# Nanobody variants against human SPTBN5

The target is human spectrin beta chain, non-erythrocytic 5 (SPTBN5).

Target sequence: TPTMEGSLEFKQHLLPGGRQPSSSSWDSCRGNLQGSSLSLFLDERMAAEKVASIALLDLTGARCERLRGRHGRKHTFSLRLTSGAEILFAAPSEEQAESWWRALGSTAA

Starting nanobody, numbered sequentially rather than by an antibody scheme: DVQLVESGGGLVQPGGSLRLSCAASGRTFSSYAVGWFRQAPGKEREFIGAISWSGGSTYYAVSEKGRFTISRDNSKNTLYLQMNSLRPEDTAVYYCAAKSGLYFELPTEYDYWGQGTLVTVSS

Predicted complex (target, then binder):
């Protein structure tokens, strides 16, 4: 049973190594947090079947911060990985953003 | 698995236009984001742009903004790259690729590649 799951938007802010990508935009996914791993899937069906994941992120040593409406979205938080990569996320509501932030913060610690 | 085949390359004069196609077989495009890359002689493979797996977002390299357009035709399971105002420096082999990783501009995030189609822009 996942610690947290739900619809998210995400945006590549920094690449591994901390460099900025030449292009970045918001895109949609379904997030699924289990243990120290955050899986991103195309939609709810793919997440339920664990098929065609977009990404599998290891949160060990990661930092999660609330951004409170930056980068063109209102309910945002960031996830900085030990690789130096940084991904921005947007949730459908402030309540869900807070829930994600709390769940990711406790997992990353 | 997905197989990708590019077509539409050829010789075109500076200022001209060309439309490249990327036909996919196997899984549908909805399972993958698809990107276009090119490689000029003696240069590294260069990101041109991509369409997300949802079909709702397109991404373009800053240097190609406004000249190239990526689109898809769902009835034909085909992606297109429309190239306008072509210049001699656009001469390259153009590749379409299907992404399995997170980062759109990194070639190492793409698992499936077509064979390439040559575009030559010359007087």
């Amino acid at each position: 049973t996942p610690t947290m799951e739900g619809s998210l938007e995400f945006k590549q802010h920094l690449l591994p190594g901390g460099r900025q990508p030449s292009s970045s935009s918001w895109d949609s996914c379904r997030g699924n947090l289990q243990g120290s791993s955050l899986s991103l899937f195309l939609d709810e069906r793919m997440a339920a079947e664990k098929v065609a994941s977009i990404a599998l992120l290891d949160l060990t040593g990661a930092r999660c911060e609330r951004l409170r409406g930056r980068h063109g979205r209102k309910h945002t938080f960031s996830l900085r990985l030990t690789s130096g990569a940084e991904i921005l996320f947007a949730a459908p509501s402030e309540e869900q953003a807070e829930s994600w932030w709390r769940a990711l913060g406790s997992t990353a610690a | 698995d997905v197989q990708l085949v590019e077509s539409g390359g050829g010789l075109v004069q500076p200022g001209g236009s060309l439309r490249l196609s990327c036909a996919a077989s196997g899984r549908t495009f909805s399972s993958y984001a698809v990107g276009w890359f090119r490689q000029a002689p003696g240069k590294e493979r260069e990101f041109i742009g991509a369409i997300s797996w949802s079909g709702g977002s397109t991404y373009y390299a800053v240097s190609e903004k406004g000249r190239f357009t990526i689109s898809r035709d769902n009835s034909k399971n085909t992606l297109y790259l429309q190239m306008n105002s072509l210049r001699p420096e656009d001469t390259a082999v153009y590749y379409c690729a299907a992404k399995s990783g997170l980062y759109f501009e990194l070639p190492t995030e793409y698992d499936y590649w077509g064979q390439g189609t040559l575009v030559t822009v010359s007087s």

All structures and binding outcomes described here are computed predictions, not measurements.

## 1. Ser54Arg + Ser57Met + Leu102Phe + Tyr103Thr

These mutations alter CDR2 and CDR3 of the starting nanobody, which cannot be placed reliably on the target. Predicted affinity is higher, and the variant becomes the baseline.

Arg54 forms a salt bridge with target Asp27 and a hydrogen bond to the target Ser28 backbone. Met57 lies against target Gln12, Leu15 and Pro21, and Phe102 against target Gln12, Leu57 and Ile87, while Thr103 has no consistent partner. Charge pairing and aromatic packing plausibly anchor the complex, though neither is tested alone.

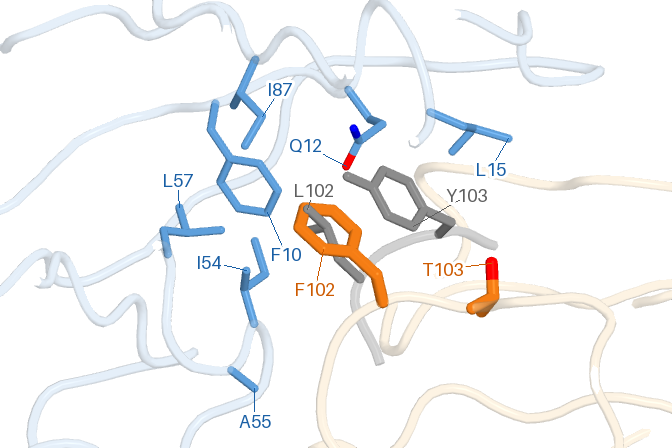
Leu102Phe and Tyr103Thr (old side chains gray, new ones orange) with target residues including Phe10, Gln12, Leu57 and Ile87 (blue). In every panel, a dashed line is a polar contact in that particular model; the text goes by what most predictions agree on, which may be fewer bonds.

## 2. Ser52Met + Met57Ser + Phe104Trp

In CDR2, Ser52 makes no lasting contact and Met57 meets target Gln12, Leu15 and Pro21; in CDR3, Phe104 rests on target Pro16. Predicted affinity is essentially unchanged, so the baseline stays.

Met52 grazes target Phe10 and Ile54, which binder Trp53 no longer packs against. Ser57 hydrogen-bonds to target Gln12, and Trp104 keeps the target Pro16 contact. Gains and losses may cancel.

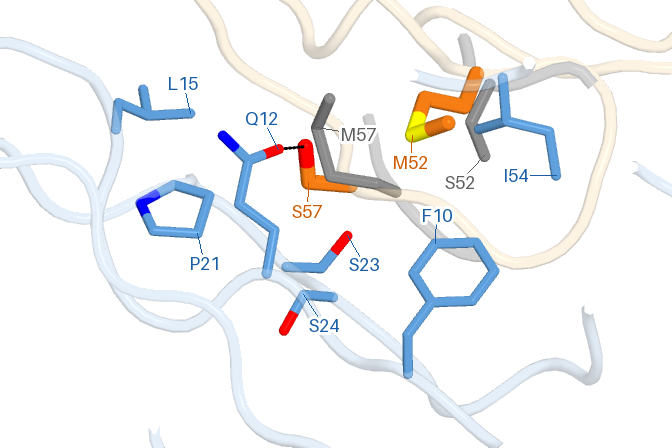
Met57Ser and Ser52Met with target Phe10, Gln12, Pro21 and Ile54.

## 3. Met57Ser + Thr103Ala + Phe104Trp

Met57 and Phe104, whose contacts include target Pro21 and Pro16 respectively, now change alongside the noncontacting Thr103. The variant is inferior by the score and is dropped.

No reliable binding geometry emerges. Comparison with variant 2 points to Ala103 or the absence of Met52, but there are no contacts to explain why.

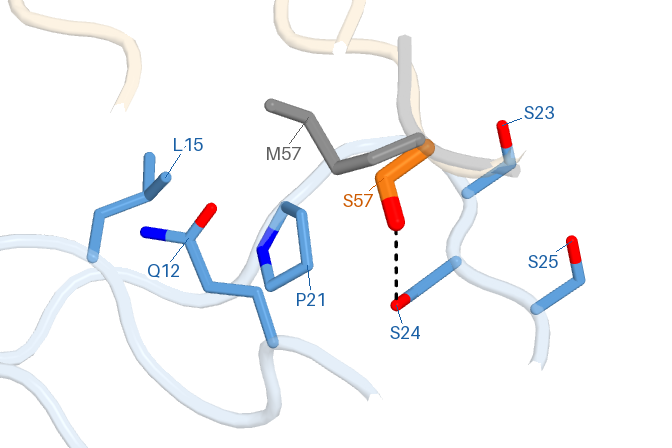
Met57Ser with target Gln12, Leu15, Pro21 and Ser24.

## 4. Val34Met + Met57Ser + Thr103Val + Phe104Trp

The same two contacting residues change with Thr103 and CDR1 Val34, neither of which engages the target. This combination is superior by the score and is carried forward.

Ser57 hydrogen-bonds to target Ser24, and Trp104 spreads across target Leu15, Pro16 and Arg19. Val103 brushes target Gln12 and Leu15, while Met34 stays off the interface. Only those two binder residues distinguish this variant from variant 3, so one or both may help position the loops.

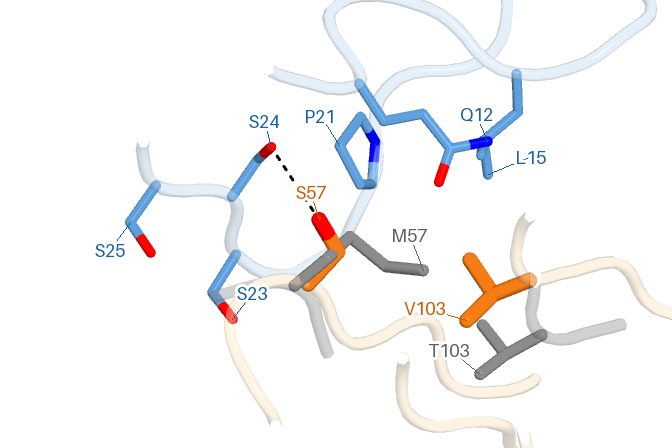
Met57Ser and Thr103Val with target Gln12, Leu15, Pro21 and Ser24.

## 5. Gly55Ser + Val103Thr

Gly55 in CDR2 has no regular partner, and Val103 lightly touches target Gln12 and Leu15. Predicted affinity is lower, and the baseline is retained.

Thr103 makes the same light contacts. Ser55 grazes target Ser25, but neighboring binder Gly56 loses its backbone hydrogen bonds to that residue. Glycine at 55 may permit a turn that serine strains.

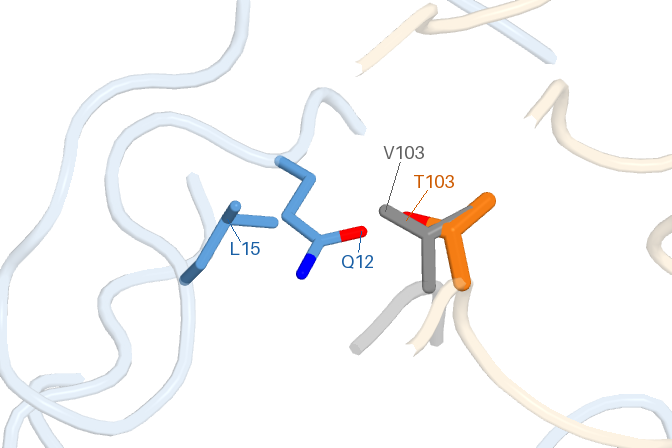
Val103Thr with target Gln12 and Leu15.

## 6. Ser31Leu + Ser57His + Tyr59His + Val103His

CDR1 Ser31 skims target Leu42 and Ala52 through Ile54, and Val103 skims target Gln12 and Leu15. Ser57 bonds to target Ser24, while Tyr59 rests on target Leu15 and hydrogen-bonds to target Arg19. The result is inferior by the score and is not kept.

His57 and His59 hydrogen-bond to the target backbone, whereas Leu31 and His103 make only marginal contact. Binder Thr58 loses its backbone pairing with target Ser22, and binder Tyr60 its packing there. The new bonds may not repay that disruption.

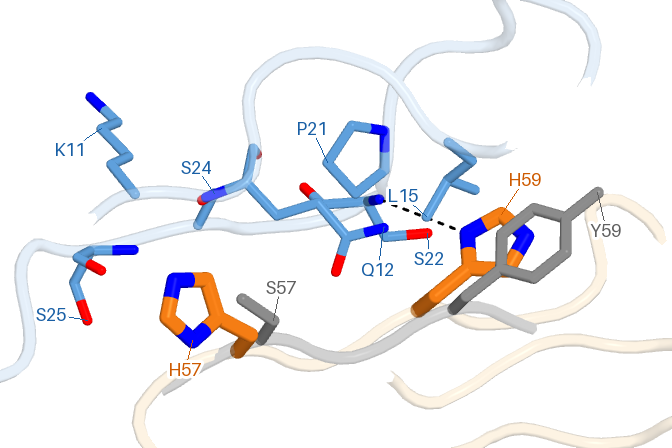
Ser57His and Tyr59His with target Gln12, Leu15, Ser22 and Ser24.

## 7. Ala50Gly + Ser52Thr + Ser100Thr + Val103Thr

Ala50 and Ser52 in CDR2 lack stable contacts. In CDR3, Ser100 just reaches target Ile54, and Val103 target Gln12 and Leu15. The variant has higher predicted affinity and replaces the baseline.

Thr100 packs against target Ile54, plausibly through its added methyl group, and Thr103 against target Pro16. Binder Ser57 and Thr58 gain hydrogen bonds to target Ser25 and Ser23, although Tyr59 loses its bond to target Arg19. Closer seating of both loops may explain the gain.

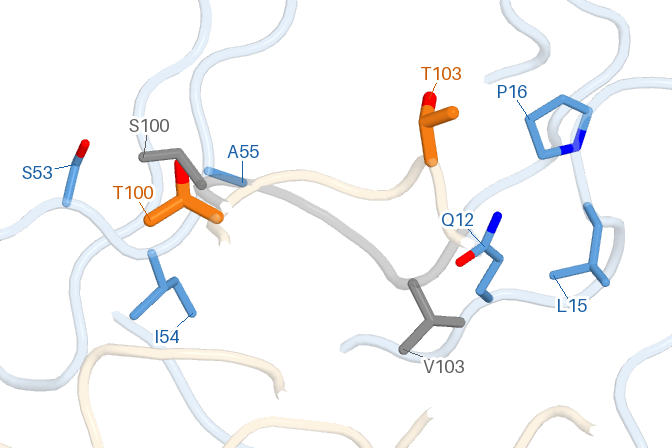
Ser100Thr and Val103Thr with target Gln12, Leu15, Pro16 and Ile54.

## 8. Arg27Phe + Ser30Arg + Thr103Asn

In CDR1, Arg27 grazes target Ala52 and Ser30 grazes target Leu42; Thr103 sits on target Pro16. The variant is about level by the score and is not adopted.

Phe27 makes no lasting contact, and Asn103 retains target Pro16. Arg30 packs against target Leu42 but approaches target Arg45, so charge repulsion may offset the added packing.

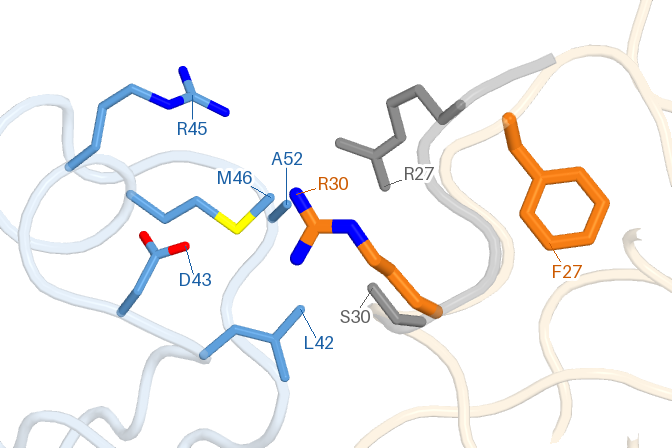
Ser30Arg and Arg27Phe with target Leu42, Arg45 and Ala52.

## 9. Thr52Ser + Gly101Asp

Thr52 is off the interface, whereas CDR3 Gly101 forms a main-chain hydrogen bond with the backbone of target Ile54. Predicted affinity is far lower, and both mutations are discarded.

Ser52 also has no partner. Asp101 loses the hydrogen bond and only brushes target Ile54. A charged side chain probably fits poorly where the two backbones approach beside a hydrophobic residue.

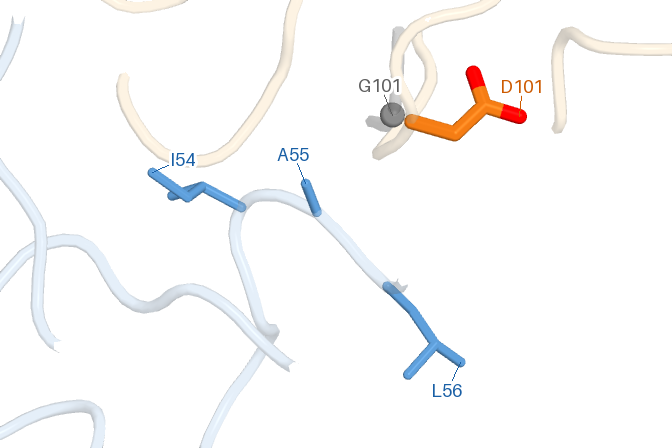
Gly101Asp with target Ile54, Ala55 and Leu56.

## 10. Thr52Ser + Thr100Val

The noncontacting Thr52 changes again, now with Thr100, which lies against target Ile54. The variant is inferior by the score, leaving the baseline in place.

Val100 preserves that packing, but binder Phe102 and Trp104 lose hydrogen bonds to target Gln12, and Thr103 leaves target Pro16. The Thr100 hydroxyl may help shape CDR3, although a contribution from Thr52Ser cannot be excluded.

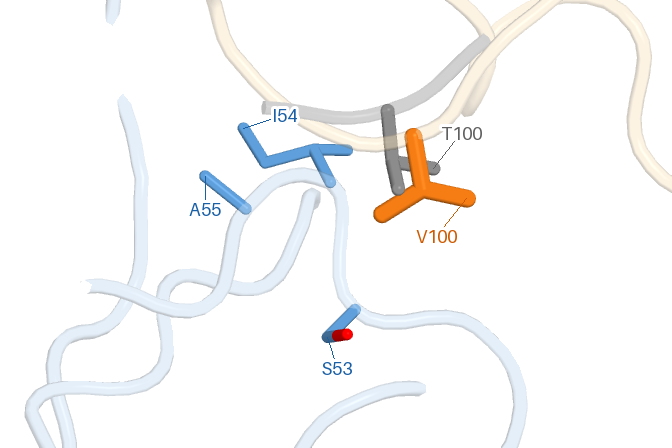
Thr100Val with target Ser53, Ile54 and Ala55.

## 11. Ser30Arg + Thr103Asn

Ser30 has a glancing contact with target Leu42, and Thr103 rests on target Pro16. Predicted affinity is slightly higher, making this the baseline.

Asn103 keeps the proline contact, and Arg30 lies more fully against target Leu42, a possible source of the gain. Variant 8 differs only by Arg27Phe, which therefore appears to offer no benefit in this background.

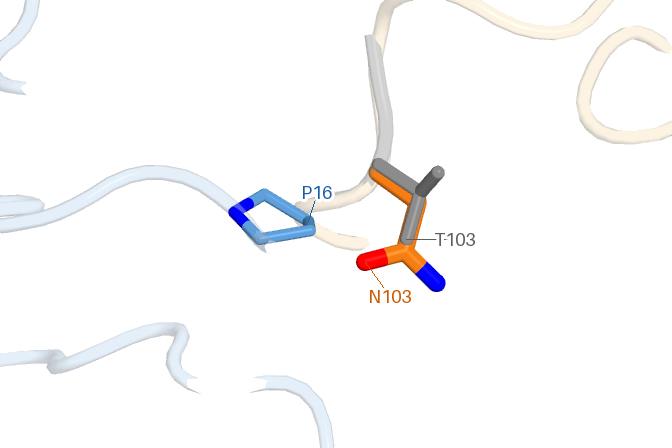
Thr103Asn with target Pro16.

## 12. Trp53Met + Arg54Tyr + Ser57Asn + Phe102Ile

Trp53 covers target Phe10 and Ile54, Arg54 pairs with target Asp27, and Ser57 bonds to the target Ser25 backbone. Phe102 sits among target Phe10, Gln12, Leu40, Ala55, Leu57 and Ile87. The variant is far inferior by the score and is rejected.

The nanobody no longer has a dependable placement. Removing two aromatic anchors and a salt bridge is a likely cause, but their separate costs are unknown.

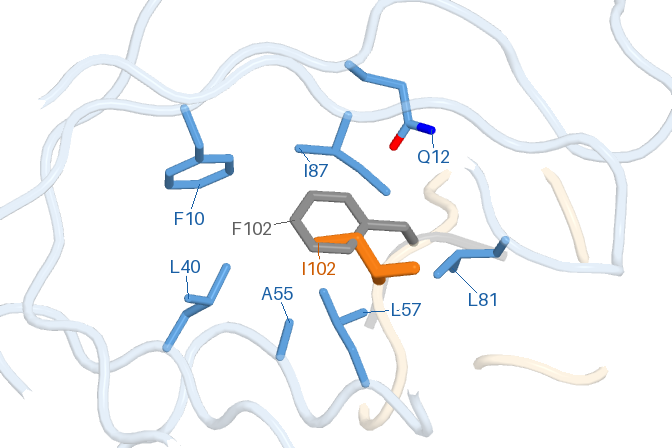
Phe102Ile with target Phe10, Leu40, Ala55, Leu57 and Ile87.

## 13. Arg27Phe + Thr52Ser + Ser57Thr + Asn103Thr

Arg27 and Thr52 have no consistent partners in this baseline. Ser57 bonds to the target Ser25 backbone, and Asn103 touches target Pro16. With slightly higher predicted affinity, all four mutations are carried forward.

Thr57 packs against target Pro21 and hydrogen-bonds to target Ser24, a dual role suited to its methyl and hydroxyl groups. Binder Gly56 gains backbone pairing with target Ser25 and Tyr59 regains target Arg19, though Thr58 loses a bond to target Ser23. Contacts at the other mutated positions are unchanged, so the CDR2 adjustment may account for the gain.

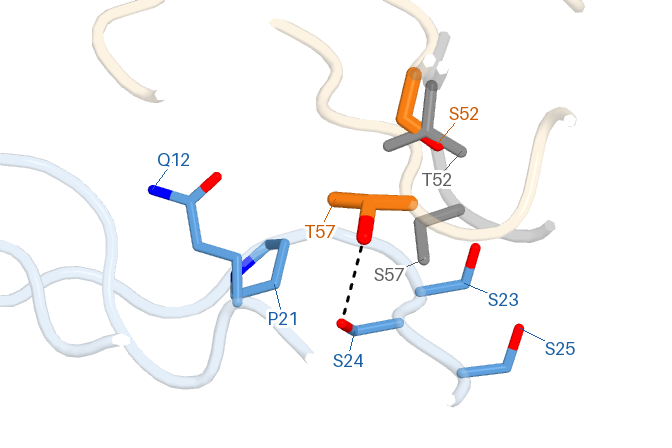
Ser57Thr and Thr52Ser with target Pro21, Ser23, Ser24 and Ser25.

## 14. Thr28Leu + Glu64Val

CDR1 Thr28 lies against target Ala52, while framework Glu64 does not engage the target. Predicted affinity is about the same, and the baseline stands.

Leu28 contacts target Met46 instead, binder Ser31 loses its hydrogen bond to the target Ala52 backbone, and Val64 adds no contact. The exchange appears roughly even.

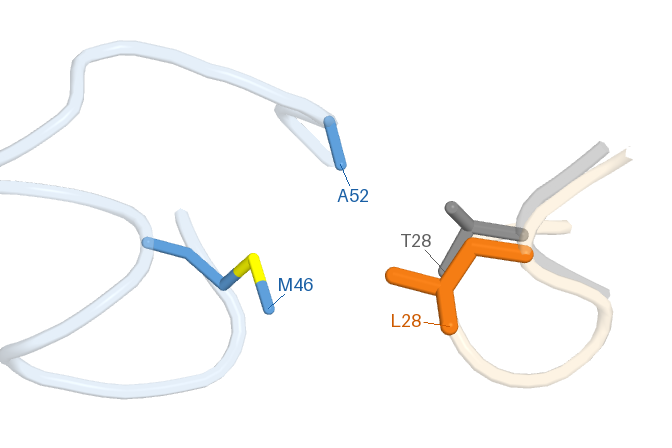
Thr28Leu with target Met46 and Ala52.

## 15. Thr28Arg + Arg30Ser + Thr103Val

Thr28 meets target Ala52, and Thr103 target Pro16. Arg30 lies on target Leu42 and, in this baseline, forms a salt bridge with target Asp43 despite nearby target Arg45. The variant has far lower predicted affinity and is set aside.

Arg28 reaches target Met46, but Ser30 and Val103 make only faint contacts. Binder Ser31 releases target Ala52, and Arg54 loses its bond to the target Leu42 backbone. Since Val103 is tolerated in variant 4, the CDR1 losses are the likelier cause.

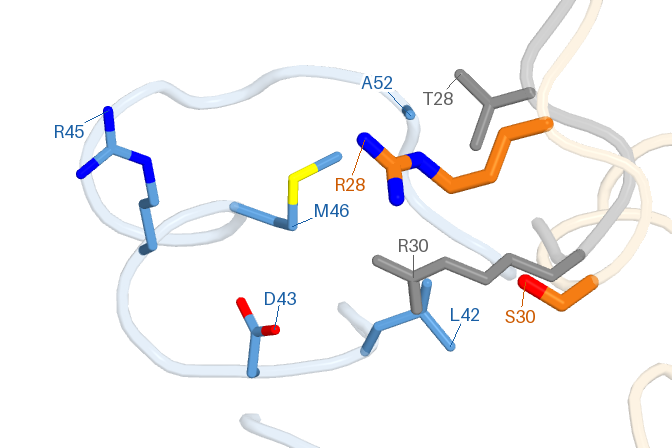
Arg30Ser and Thr28Arg with target Leu42, Asp43, Met46 and Ala52.

## 16. Ser52Ala + Thr103Ser

Ser52 has no stable contact, and Thr103 packs against target Pro16. The pair is inferior by the score and is not retained.

Ala52 remains off the interface, Ser103 scarcely reaches the proline, and binder Tyr60 loses its packing against target Ser22. Removal of the threonine methyl group plausibly loosens the fit.

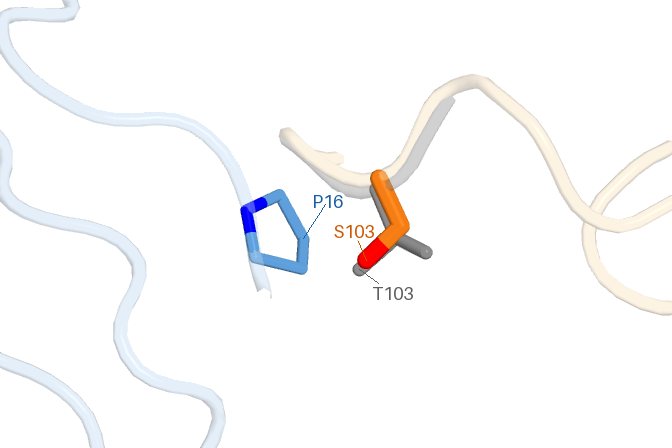
Thr103Ser with target Pro16.

## 17. Thr28Ile + Met34Val + Ser52Ala

Of these residues, only Thr28 engages the target, at Ala52. The variant is slightly superior by the score and becomes the baseline.

Ile28 spans target Met46 and Ala52, whereas leucine and arginine at this position pack only against the methionine. Val34 and Ala52 of the binder make no regular contact, so the broader packing is a plausible, though unisolated, explanation.

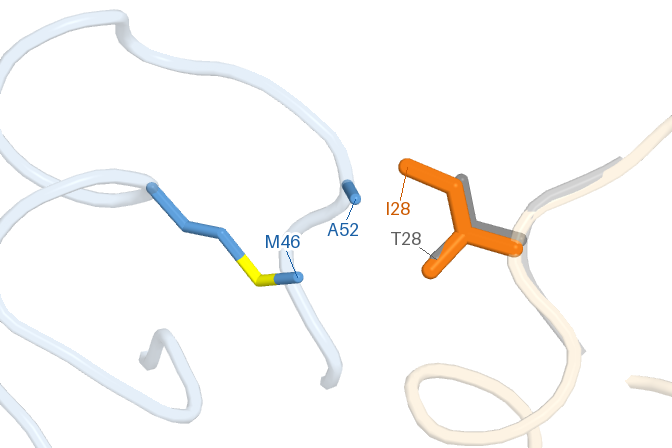
Thr28Ile with target Met46 and Ala52.

## Final design and target preferences

Variant 17 is the best design overall, with far higher predicted affinity than the start and a confidently modelled interface.

Final sequence: DVQLVESGGGLVQPGGSLRLSCAASGFIFRSYAVGWFRQAPGKEREFIGGIAWRGGTTYYAVSEKGRFTISRDNSKNTLYLQMNSLRPEDTAVYYCAAKTGFTWELPTEYDYWGQGTLVTVSS

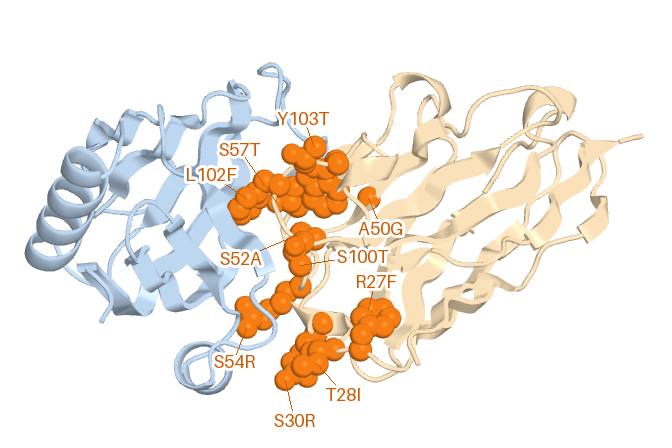
The final complex, with the target pale blue, the binder pale orange and side chains that differ from the start as orange spheres.

The predictions favor aromatic anchors beside a charge pair: Phe102 in the hydrophobic patch around target Phe10, Leu40, Leu57 and Ile87, Trp53 on target Phe10 and Ile54, and Arg54 opposite target Asp27. They also favor close backbone pairing, with Gly101 against target Ile54 and binder Gly56 and Thr58 along target Ser22 to Ser25. A small hydroxyl-bearing residue suits binder position 57.

Around this core, the favored design places Thr100 on target Ile54, Thr103 on target Pro16 (asparagine also serves), and Trp104 on target Gln12 and Leu15. Binder Tyr59 and Glu105 offer a hydrogen bond and a salt bridge to target Arg19. In CDR1, Ile28 and Arg30 supply packing, while the small Ser31 bonds to the target Ala52 backbone.

Changes to avoid, inferred from combined mutations, are replacing binder Gly55 or Gly101, removing the aromatic anchors and Arg54 together, placing valine at 100 or histidines at 57 and 59, shrinking 103 to serine or alanine, and moving the CDR1 arginine from 30 to 28. Several of these add or preserve side-chain contacts yet accompany lower predicted affinity, which suggests that the surrounding hydrogen bonds matter as much as local packing.